Side-chain replacements in an antibody Fv against YajD

The target is the putative HNH nuclease YajD: MLEHTAEAKKFYKSRAWQKCRATYIQSVFGLCERCSEPGKIVHHKKYINAQNVNDPYITLNHDNLELLCQDCHNKEHFEKYSPLREGFKFDDKGNLVEV

The starting antibody Fv is: VH: QVQLVQSGAEVKKPGASVKVSCKASGYTIATHFMNWMRQAPGQGLEWMGWIGPLFDLITYADKFQGRVTFTLDTSISTAYMELSRLRSDDTAVYYCARIRKGPLVLAYWGQGTLVTVSS VL: DVVMTQSPLSLPVTLGQPASISCRSSQSLLDSWGDQLLHWYLQKPGQSPQLLIYLASNRLSGVPDRFSGSGSGTDFTLKISRVEAEDVGVYYCMQNLGFRFTFGQGTKLEIK

Co-folded model of the target and the binder:
């Protein structure tokens, strides 16, 4: 994903993003929007890429953001690439095993 | 619930300016983008631009560049659109609108403000 | 700017009959995540536009299931399976590719 490029790293270090992130966290009271545990990651719902990294309507828009705790963020990421669609599940130790 | 309530109808002469207000409730206007559209009588919808309040981010559609100004007064939760050097073909209903979180599509519209420009 | 072209511009329909509205864009509306950035609105007489369908095919909650949207790339269609009196008004397609919005010319649906 482009989020790991030099352009994405520059964006995430920018003053604009830091202000945007901080005000967003305050607006949702610092809570994960899915489970109400303390939030950790401000997630772009449409993730940034090379085509949109300089588009503030995507990158700095609160309507494209969601505050998630680590667990909910991991679930969101897994749902897009879910191994359960491919015949896999997690065992009791959290390892991916074939069903 | 999100509501956008606009100022009342206006009658202006050519060459004047008009300032339409859009009062927002049900969310924090200071942290969200606001869009402006217009619709001439019997015509389709035309996007005028948007303003993003926390970052002085403003985009005007090319047609309106140089004549339109968007501002926000966050203390009273109100967005403003000012259009200068009015012409008779600026007669239209002007709308403010906000996108829906997630899909980023215009879903919340003000009731519209009729601006009539006549000599 | 992305140009949106609707057809027909006037659509008289008998109550209970189907209606179909076409929208074509001057460039693909597919974004890099596979979303079709095309949306449908109804403007009833004397009212503000109302969102019906977003991202080409998703009905907004509360919109009757007789409305459906389809299409991809540059060609999109709104269908009403059985037109009712409350469906009269002007239908618009709108694209939001990038941070610039453009609308189709509108299709006026009337009961004949």
């Amino acid at each position: 994903m482009l989020e790991h490029t030099a352009e994405a790293k520059k964006f995430y270090k920018s003053r604009a993003w830091q202000k945007c992130r901080a005000t967003y966290i305050q607006s949702v009271f610092g809570l994960c929007e899915r489970c109400s545990e303390p939030g950790k990651i401000v997630h772009h719902k449409k993730y940034i890429n090379a085509q949109n990294v300089n588009d503030p309507y995507i990158t700095l828009n609160h309507d494209n953001l969601e505050l998630l705790c680590q667990d909910c963020h991991n679930k969101e990421h897994f749902e897009k690439y879910s191994p359960l669609r491919e015949g896999f599940k997690f065992d009791d130790k959290g390892n991916l095993v074939e069903v | 619930q999100v509501q956008l309530v606009q100022s009342g109808a206006e009658v202006k002469k050519p060459g004047a300016s008009v300032k339409v207000s859009c009062k927002a409730s049900g969310y924090t206007i200071a942290t969200h983008f606001m869009n402006w559209m217009r619709q001439a009588p019997g015509q389709g919808l035309e996007w005028m631009g948007w303003i993003g309040p926390l970052f002085d981010l403003i985009t005007y559609a090319d047609k309106f560049q140089g004549r339109v100004t968007f501002t926000l007064d966050t203390s009273i939760s109100t967005a403003y659109m000012e259009l200068s050097r009015l012409r008779s073909d600026d007669t239209a209903v002007y709308y403010c609108a906000r996108i829906r979180k997630g899909p980023l599509v215009l879903a919340y519209w003000g009731q519209g403000t009729l601006v009539t420009v006549s000599s | 700017d992305v140009v949106m072209t609707q057809s027909p511009l006037s659509l008289p329909v008998t109550l209970g009959q189907p209606a179909s509205i076409s929208c074509r864009s001057s460039q693909s509306l597919l974004d890099s995540w596979g979303d079709q950035l095309l949306h449908w609105y109804l403007q009833k007489p004397g009212q503000s536009p109302q969102l019906l369908i977003y991202l080409a095919s998703n009905r907004l909650s509360g919109v009757p299931d007789r409305f459906s949207g389809s299409g991809s790339g540059t060609d999109f269609t709104l269908k009403i399976s059985r037109v009712e009196a409350e469906d009269v008004g002007v239908y618009y397609c709108m694209q939001n590719l990038g941070f610039r919005f453009t609308f189709g010319q509108g299709t006026k649906l009337e009961i004949k």

The site spans target helix residues such as Lys19, Cys20, Tyr57 and Leu60, and loop residues such as Lys46, Tyr47, His62 and Asp63. Numbering is sequential along each chain. All structures and binding effects here are computed predictions, not measurements. Each trial alters the working design, the best so far, and is compared with it.

Q: What does heavy-chain Trp50Tyr + light-chain Trp33Asn do to the starting design?

A: Predicted affinity increases greatly, and both replacements enter the working design. In CDR-L1, Asn33 keeps tryptophan's packing against target Lys46 and Tyr47, and its amide adds a hydrogen bond to the Tyr47 backbone. Neighboring light-chain Ser32 gains contacts with target Asn49 and Gln51. In CDR-H2, the smaller Tyr50 only grazes target Tyr57, where tryptophan packs. The new light-chain contacts are a plausible explanation, but neither replacement is tested alone.

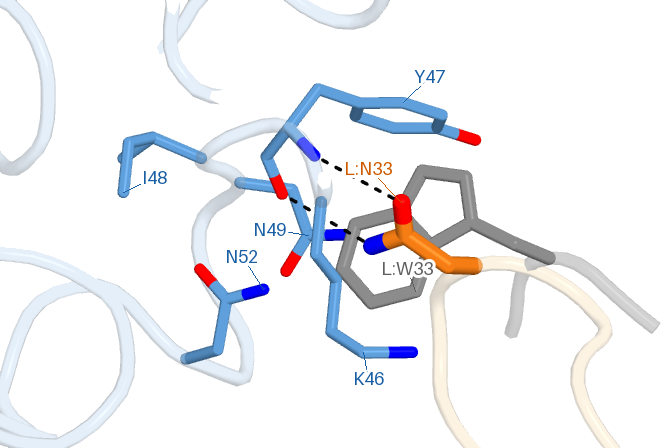
Light-chain Trp33Asn, old side chain gray and new orange, with target Lys46, Tyr47 and Asn49 in blue. In every panel, a dashed line is a polar contact in that particular model; the text counts only contacts that most of the models share.

Q: How does heavy-chain Tyr50Lys + Arg98Lys fare?

A: Predicted affinity is about the same, so the working design stays. Lys98 in CDR-H3 preserves arginine's positive charge and its salt bridge to target Asp63. Lys50 packs against target Tyr57, while heavy-chain Phe55 loses contact with target Ala16 and Lys19, so gains and losses may offset each other.

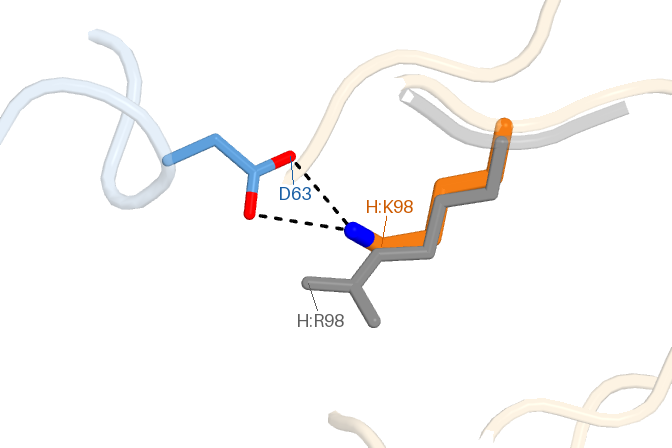
Heavy-chain Arg98Lys with target Asp63.

Q: What follows from light-chain Phe99Ser, in CDR-L3?

A: The calculation has no clear preference, and Phe99 stays. Its ring lies against target Asp55, Pro56 and Tyr57, whereas serine reaches only Tyr57. Some CDR-L1 contacts are also lost. The broad aromatic contact appears dispensable.

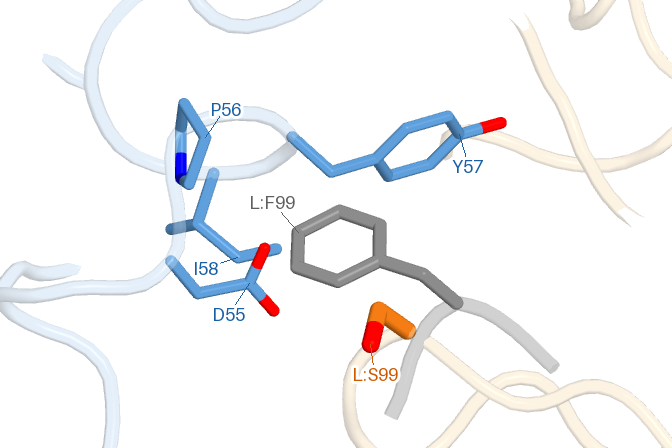
Light-chain Phe99Ser with target Asp55, Pro56 and Tyr57.

Q: What is the effect of light-chain Asn33Asp + Phe99Gly?

A: The pair is disfavored by the calculation and is dropped. Asp33 keeps the hydrogen bond to the target Tyr47 backbone and adds a salt bridge to Lys46, but no longer packs against Tyr47. Gly99, lacking a side chain, only brushes target Asp55 and Tyr57, and light-chain Ser32 loses contacts too. The added charge pair apparently cannot repay these losses.

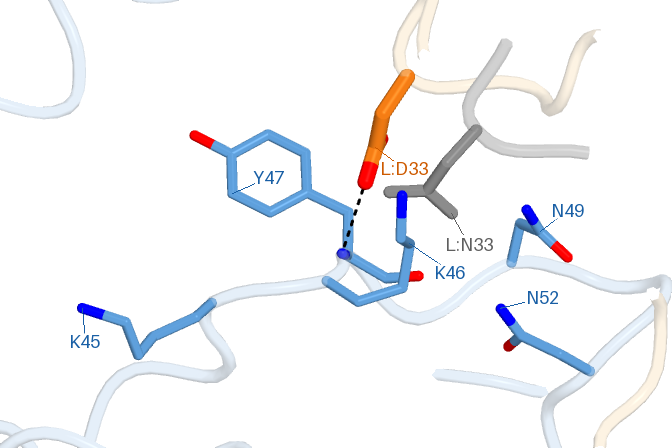
Light-chain Asn33Asp with target Lys46, Tyr47 and Asn49.

Q: How does heavy-chain Thr31Tyr + light-chain Ser32Gln compare?

A: It is expected to bind about as well, and is not adopted. Tyr31 in CDR-H1 rests against target His62 just as threonine does. The longer Gln32 trades serine's contacts with target Asn49 and Gln51 for Lys46 and Tyr47, while light-chain Asp35 loses its salt bridge to target Lys46. The loop seems to change partners without net benefit.

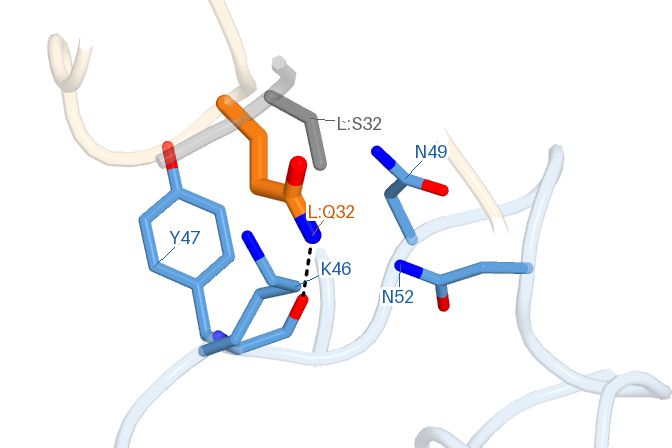
Light-chain Ser32Gln with target Lys46, Tyr47 and Asn49, the old binder laid onto the new pose.

Q: What happens with heavy-chain Ile99Val + light-chain Phe99Gly?

A: Predicted affinity holds steady, and the working design is unchanged. Valine, branched like isoleucine but a carbon smaller, keeps the CDR-H3 packing against target Tyr57 and Asp63. Gly99 gives up nearly all the ring's contacts. Its tolerance here hints that Asp33 contributes to the decline with light-chain Asn33Asp + Phe99Gly, though that is not isolated.

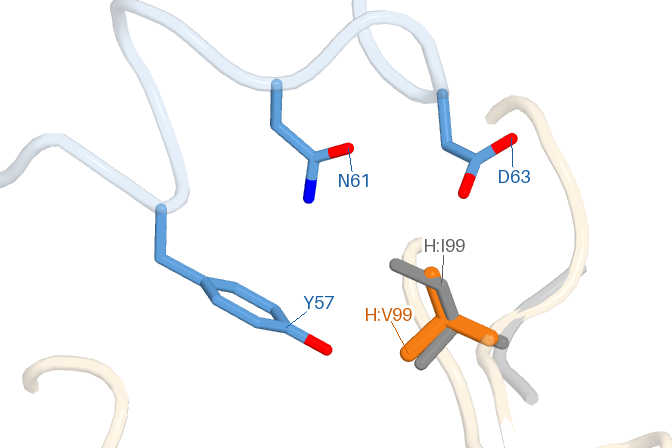
Heavy-chain Ile99Val with target Tyr57, Asn61 and Asp63.

Q: What does heavy-chain Ile99Pro + Pro103Asp do in CDR-H3?

A: The calculation rates it about equal, so it is set aside. Pro99 still packs against target Tyr57 and Asp63, suggesting that several nonpolar shapes fit here. Pro103 has no steady target contact, and Asp103 only skims target Lys46, forming no salt bridge despite the opposite charges.

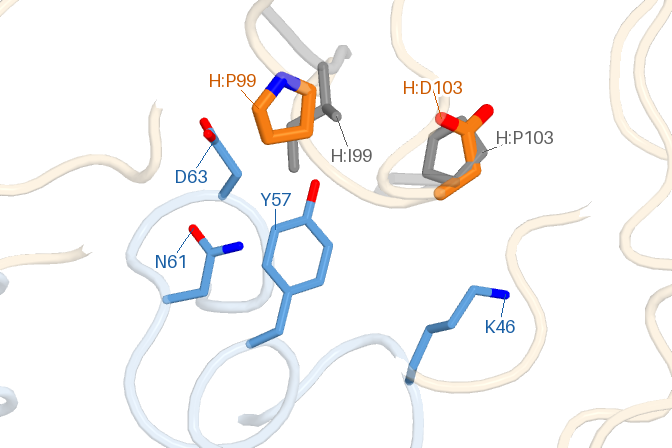
Heavy-chain Ile99Pro + Pro103Asp with target Lys46, Tyr57 and Asp63.

Q: How does heavy-chain Thr31Gln fare?

A: Predicted affinity hardly moves, and Thr31 stays. Glutamine lies against target His62, as threonine and tyrosine do, so this contact seems to demand no particular side chain.

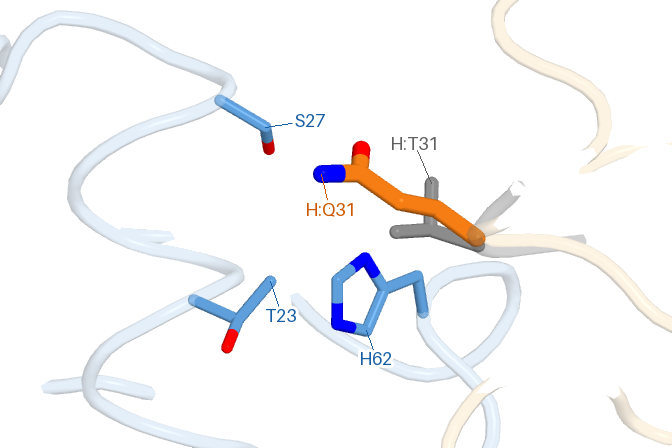
Heavy-chain Thr31Gln with target Thr23, Ser27 and His62.

Q: What follows from heavy-chain Lys101Ser + Leu104Met, both in CDR-H3?

A: Predicted affinity decreases sharply, and the pair is rejected. Lys101 makes a salt bridge to target Glu33 and hydrogen bonds to Tyr24 and the Leu65 backbone. Short, uncharged serine loses these, bonding instead to target Lys45 and the Asp63 backbone. Met104 packs against target Tyr57 and Asn64, but lacks leucine's Asp63 contact and backbone hydrogen bond to Tyr57. Losing lysine's reach and charge is a likely cost, although methionine may share the blame.

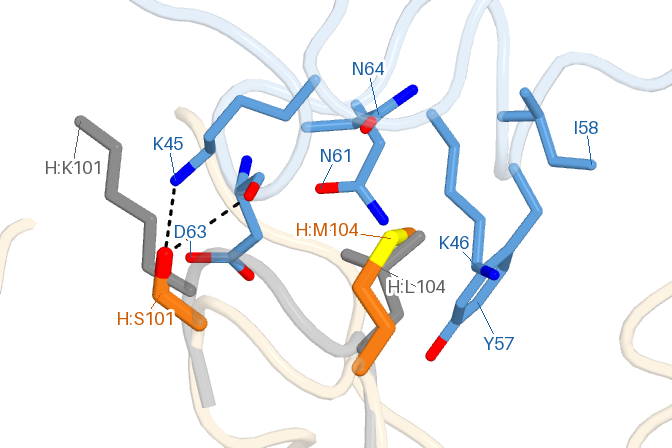
Heavy-chain Lys101Ser + Leu104Met with target Lys45, Tyr57, Asp63 and Asn64.

Q: What is the effect of heavy-chain Gly102Val, in the same loop?

A: The variant is expected to be a far weaker binder, so Gly102 stays. Glycine's backbone hydrogen-bonds to the backbone of target Asp63. With valine, no reliable bound structure emerges. A branched side chain may crowd this close approach or prevent a backbone shape open to glycine.

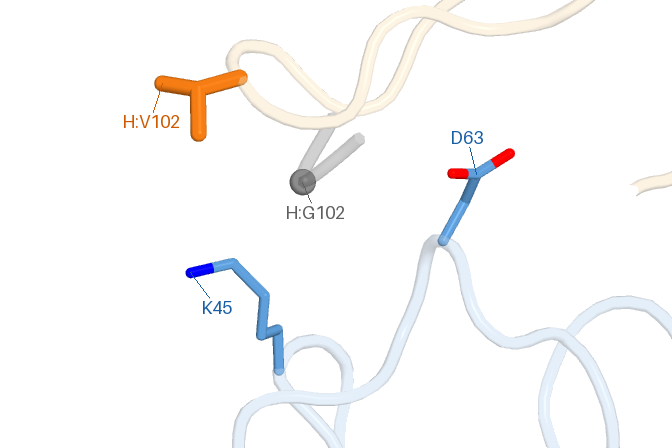
Heavy-chain Gly102Val laid onto the working design's pose, with target Lys45 and Asp63.

Q: How does heavy-chain Ile99Ala + Leu104Lys compare?

A: It is strongly disfavored by the calculation and is discarded. Ile99 and Leu104 together pack against target Tyr57, Asp63 and Asn64, whereas the variant cannot be placed with confidence. Shrinking one nonpolar side chain and charging the other may undo that packing, but their effects cannot be separated.

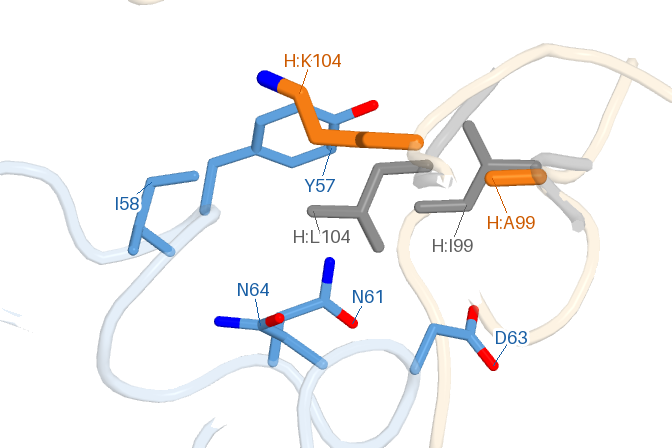
Heavy-chain Ile99Ala + Leu104Lys laid onto the working design's pose, with target Tyr57, Asp63 and Asn64.

Q: What happens with heavy-chain Phe55Tyr + Leu57Ile, in CDR-H2?

A: Expected binding is much the same, and neither replacement is kept. Tyr55 retains phenylalanine's contacts with target Lys19 and Cys20 but loses Ala16 and Leu60. Ile57 covers target Pro56 and Leu60 as leucine does. This helical patch seems to accept similar aromatic and aliphatic side chains.

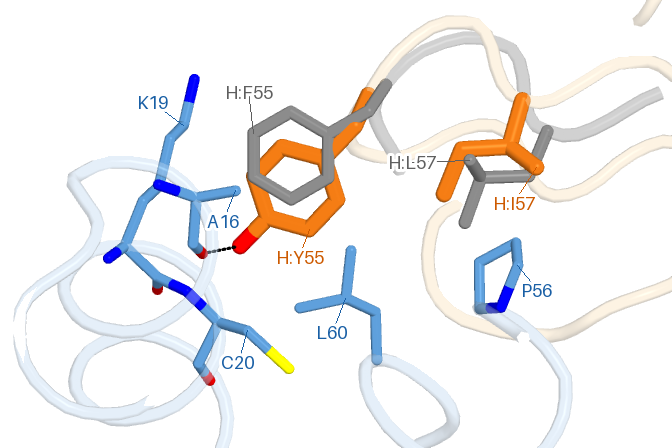
Heavy-chain Phe55Tyr + Leu57Ile with target Lys19, Cys20, Pro56 and Leu60.

Q: What does heavy-chain Gly102Ser do?

A: Predicted affinity decreases steeply, and glycine remains. As with valine, the modeled complex is too uncertain to show whether the backbone bond to target Asp63 survives. Since even small, polar serine fares badly, the position probably needs glycine's minimal size or backbone freedom.

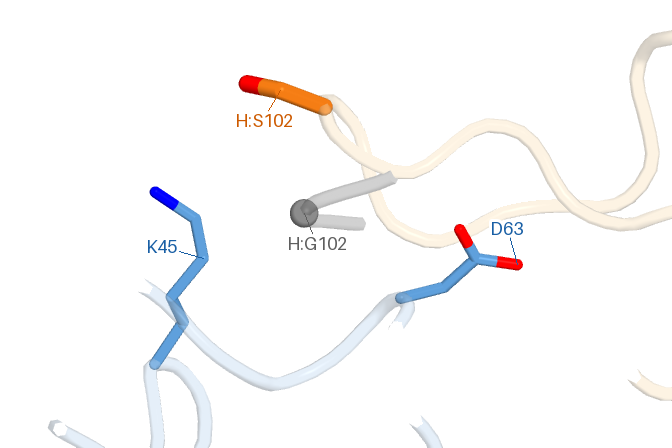
Heavy-chain Gly102Ser laid onto the working design's pose, with target Lys45 and Asp63.

Q: How does heavy-chain Tyr50Trp + light-chain Phe99Ser fare?

A: The pair is favored by the calculation and joins the working design. The restored Trp50 packs against target Tyr57, which tyrosine scarcely reaches. Ser99 gives up the ring's wider packing, but still meets target Tyr57 and now hydrogen-bonds to Asp55. Because Phe99Ser alone is neutral, the gain plausibly comes from tryptophan's larger ring or from the two acting together.

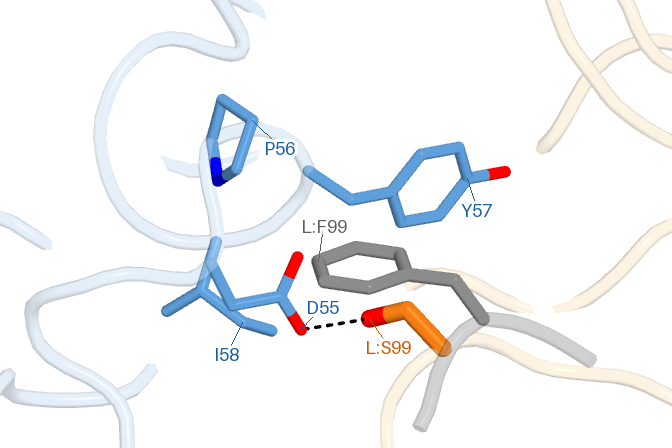
Light-chain Phe99Ser with target Asp55, Pro56 and Tyr57.

Q: What follows from heavy-chain Thr31Ser + Leu54Met?

A: Predicted affinity is essentially unchanged, so the working design stands. Ser31 maintains the contact with target His62. In CDR-H2, flexible Met54 adds target Lys19 to leucine's contact with Cys20, without evident benefit.

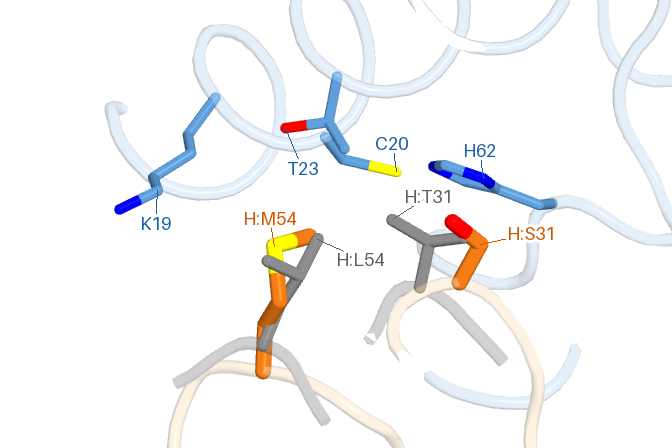
Heavy-chain Thr31Ser + Leu54Met with target Lys19, Cys20 and His62.

Q: What is the effect of light-chain Asn33Leu + Ser99Lys?

A: This is expected to be a weaker binder and is not kept. Leu33 packs against target Lys46 and Tyr47 but has no amide to bond with the Tyr47 backbone. Lys99 touches target Asp55 without forming a salt bridge, and loses serine's hydrogen bond and Tyr57 contact. Either lost hydrogen bond could contribute.

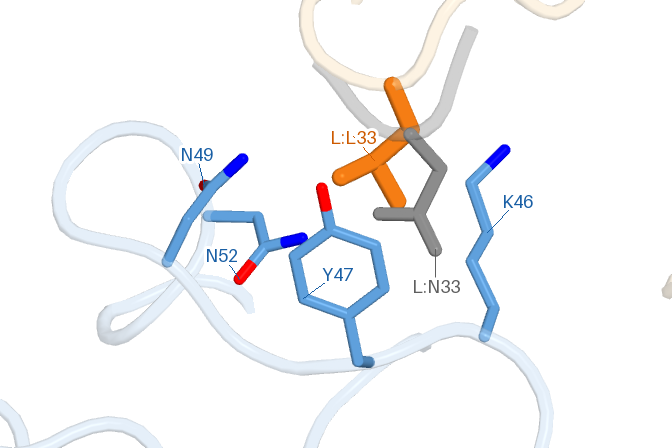
Light-chain Asn33Leu with target Lys46, Tyr47 and Asn49.

Q: What happens with heavy-chain Gly52Leu, in CDR-H2?

A: Predicted affinity increases, and Leu52 is carried forward. Glycine has no steady target contact, and leucine only grazes target Leu60, which explains little. However, heavy-chain Phe33 gains packing against target Pro56, and heavy-chain Phe55 against target Cys20. Leucine may help indirectly by positioning these rings.

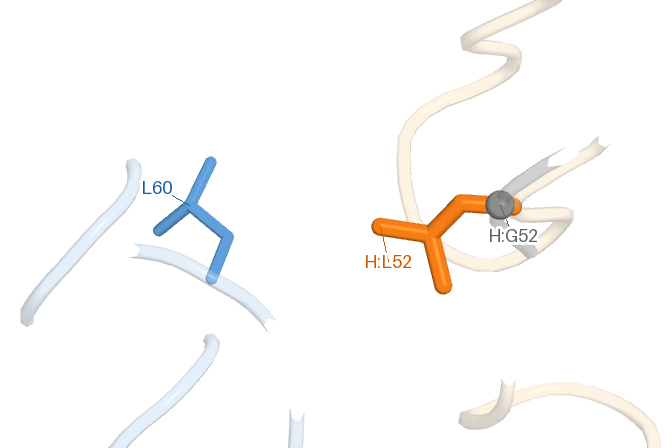
Heavy-chain Gly52Leu with target Leu60.

Q: How does heavy-chain Arg98Glu + light-chain Asp31Gln compare?

A: It is heavily disfavored by the calculation, and the working design stays. Arg98 forms a salt bridge with target Asp63, and Asp31 in CDR-L1 forms another with target Lys46. The variant yields no trustworthy pose. Glutamate would be expected to repel Asp63, and neutral glutamine cannot pair charges with Lys46, so either or both may be responsible.

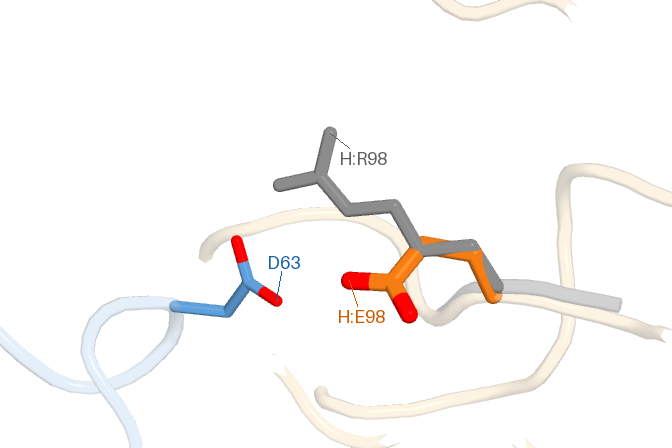
Heavy-chain Arg98Glu with target Asp63.

The best design overall differs from the start by heavy-chain Gly52Leu and light-chain Trp33Asn + Phe99Ser. It has a confidently modeled interface and is expected to be a far stronger binder than the start.

Its sequence is: VH: QVQLVQSGAEVKKPGASVKVSCKASGYTIATHFMNWMRQAPGQGLEWMGWILPLFDLITYADKFQGRVTFTLDTSISTAYMELSRLRSDDTAVYYCARIRKGPLVLAYWGQGTLVTVSS VL: DVVMTQSPLSLPVTLGQPASISCRSSQSLLDSNGDQLLHWYLQKPGQSPQLLIYLASNRLSGVPDRFSGSGSGTDFTLKISRVEAEDVGVYYCMQNLGSRFTFGQGTKLEIK

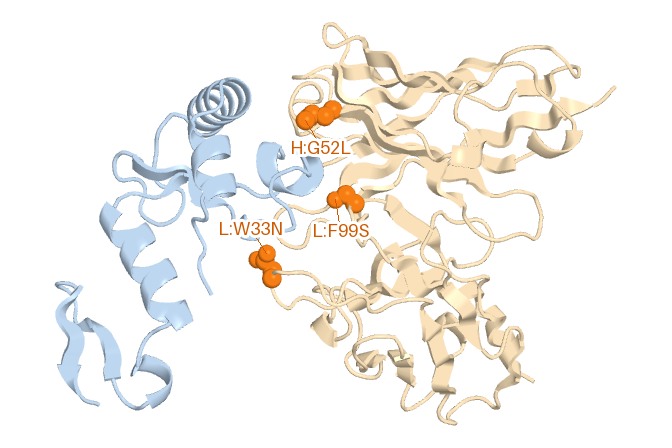
The final complex, with the target pale blue, the binder pale orange and side chains that differ from the start as orange spheres.

Against this target, the predictions favor a heavy-chain CDR-H3 fitted closely around target Asp63. That means a positive side chain at 98, a nonpolar one such as isoleucine, valine or proline at 99, Lys101 reaching target Glu33 and Tyr24, glycine at 102 and leucine at 104. On the target helices, they favor aromatic and aliphatic packing from heavy-chain Phe33, Trp50, Phe55 and Leu57, with leucine at 52. Heavy-chain position 31 accepts varied side chains.

In the light chain, the predictions favor polar partners: Asp31 and Asp35 for target Lys46, Asn33 for the target Tyr47 backbone and, together with heavy-chain Trp50, light-chain Ser99 for target Asp55. They argue most directly against adding a side chain at heavy-chain 102. On the evidence of paired replacements, they also disfavor breaking the salt bridges to target Asp63 and Glu33, shrinking or charging the nonpolar CDR-H3 contacts, and exchanging light-chain Asn33 for aspartate or leucine.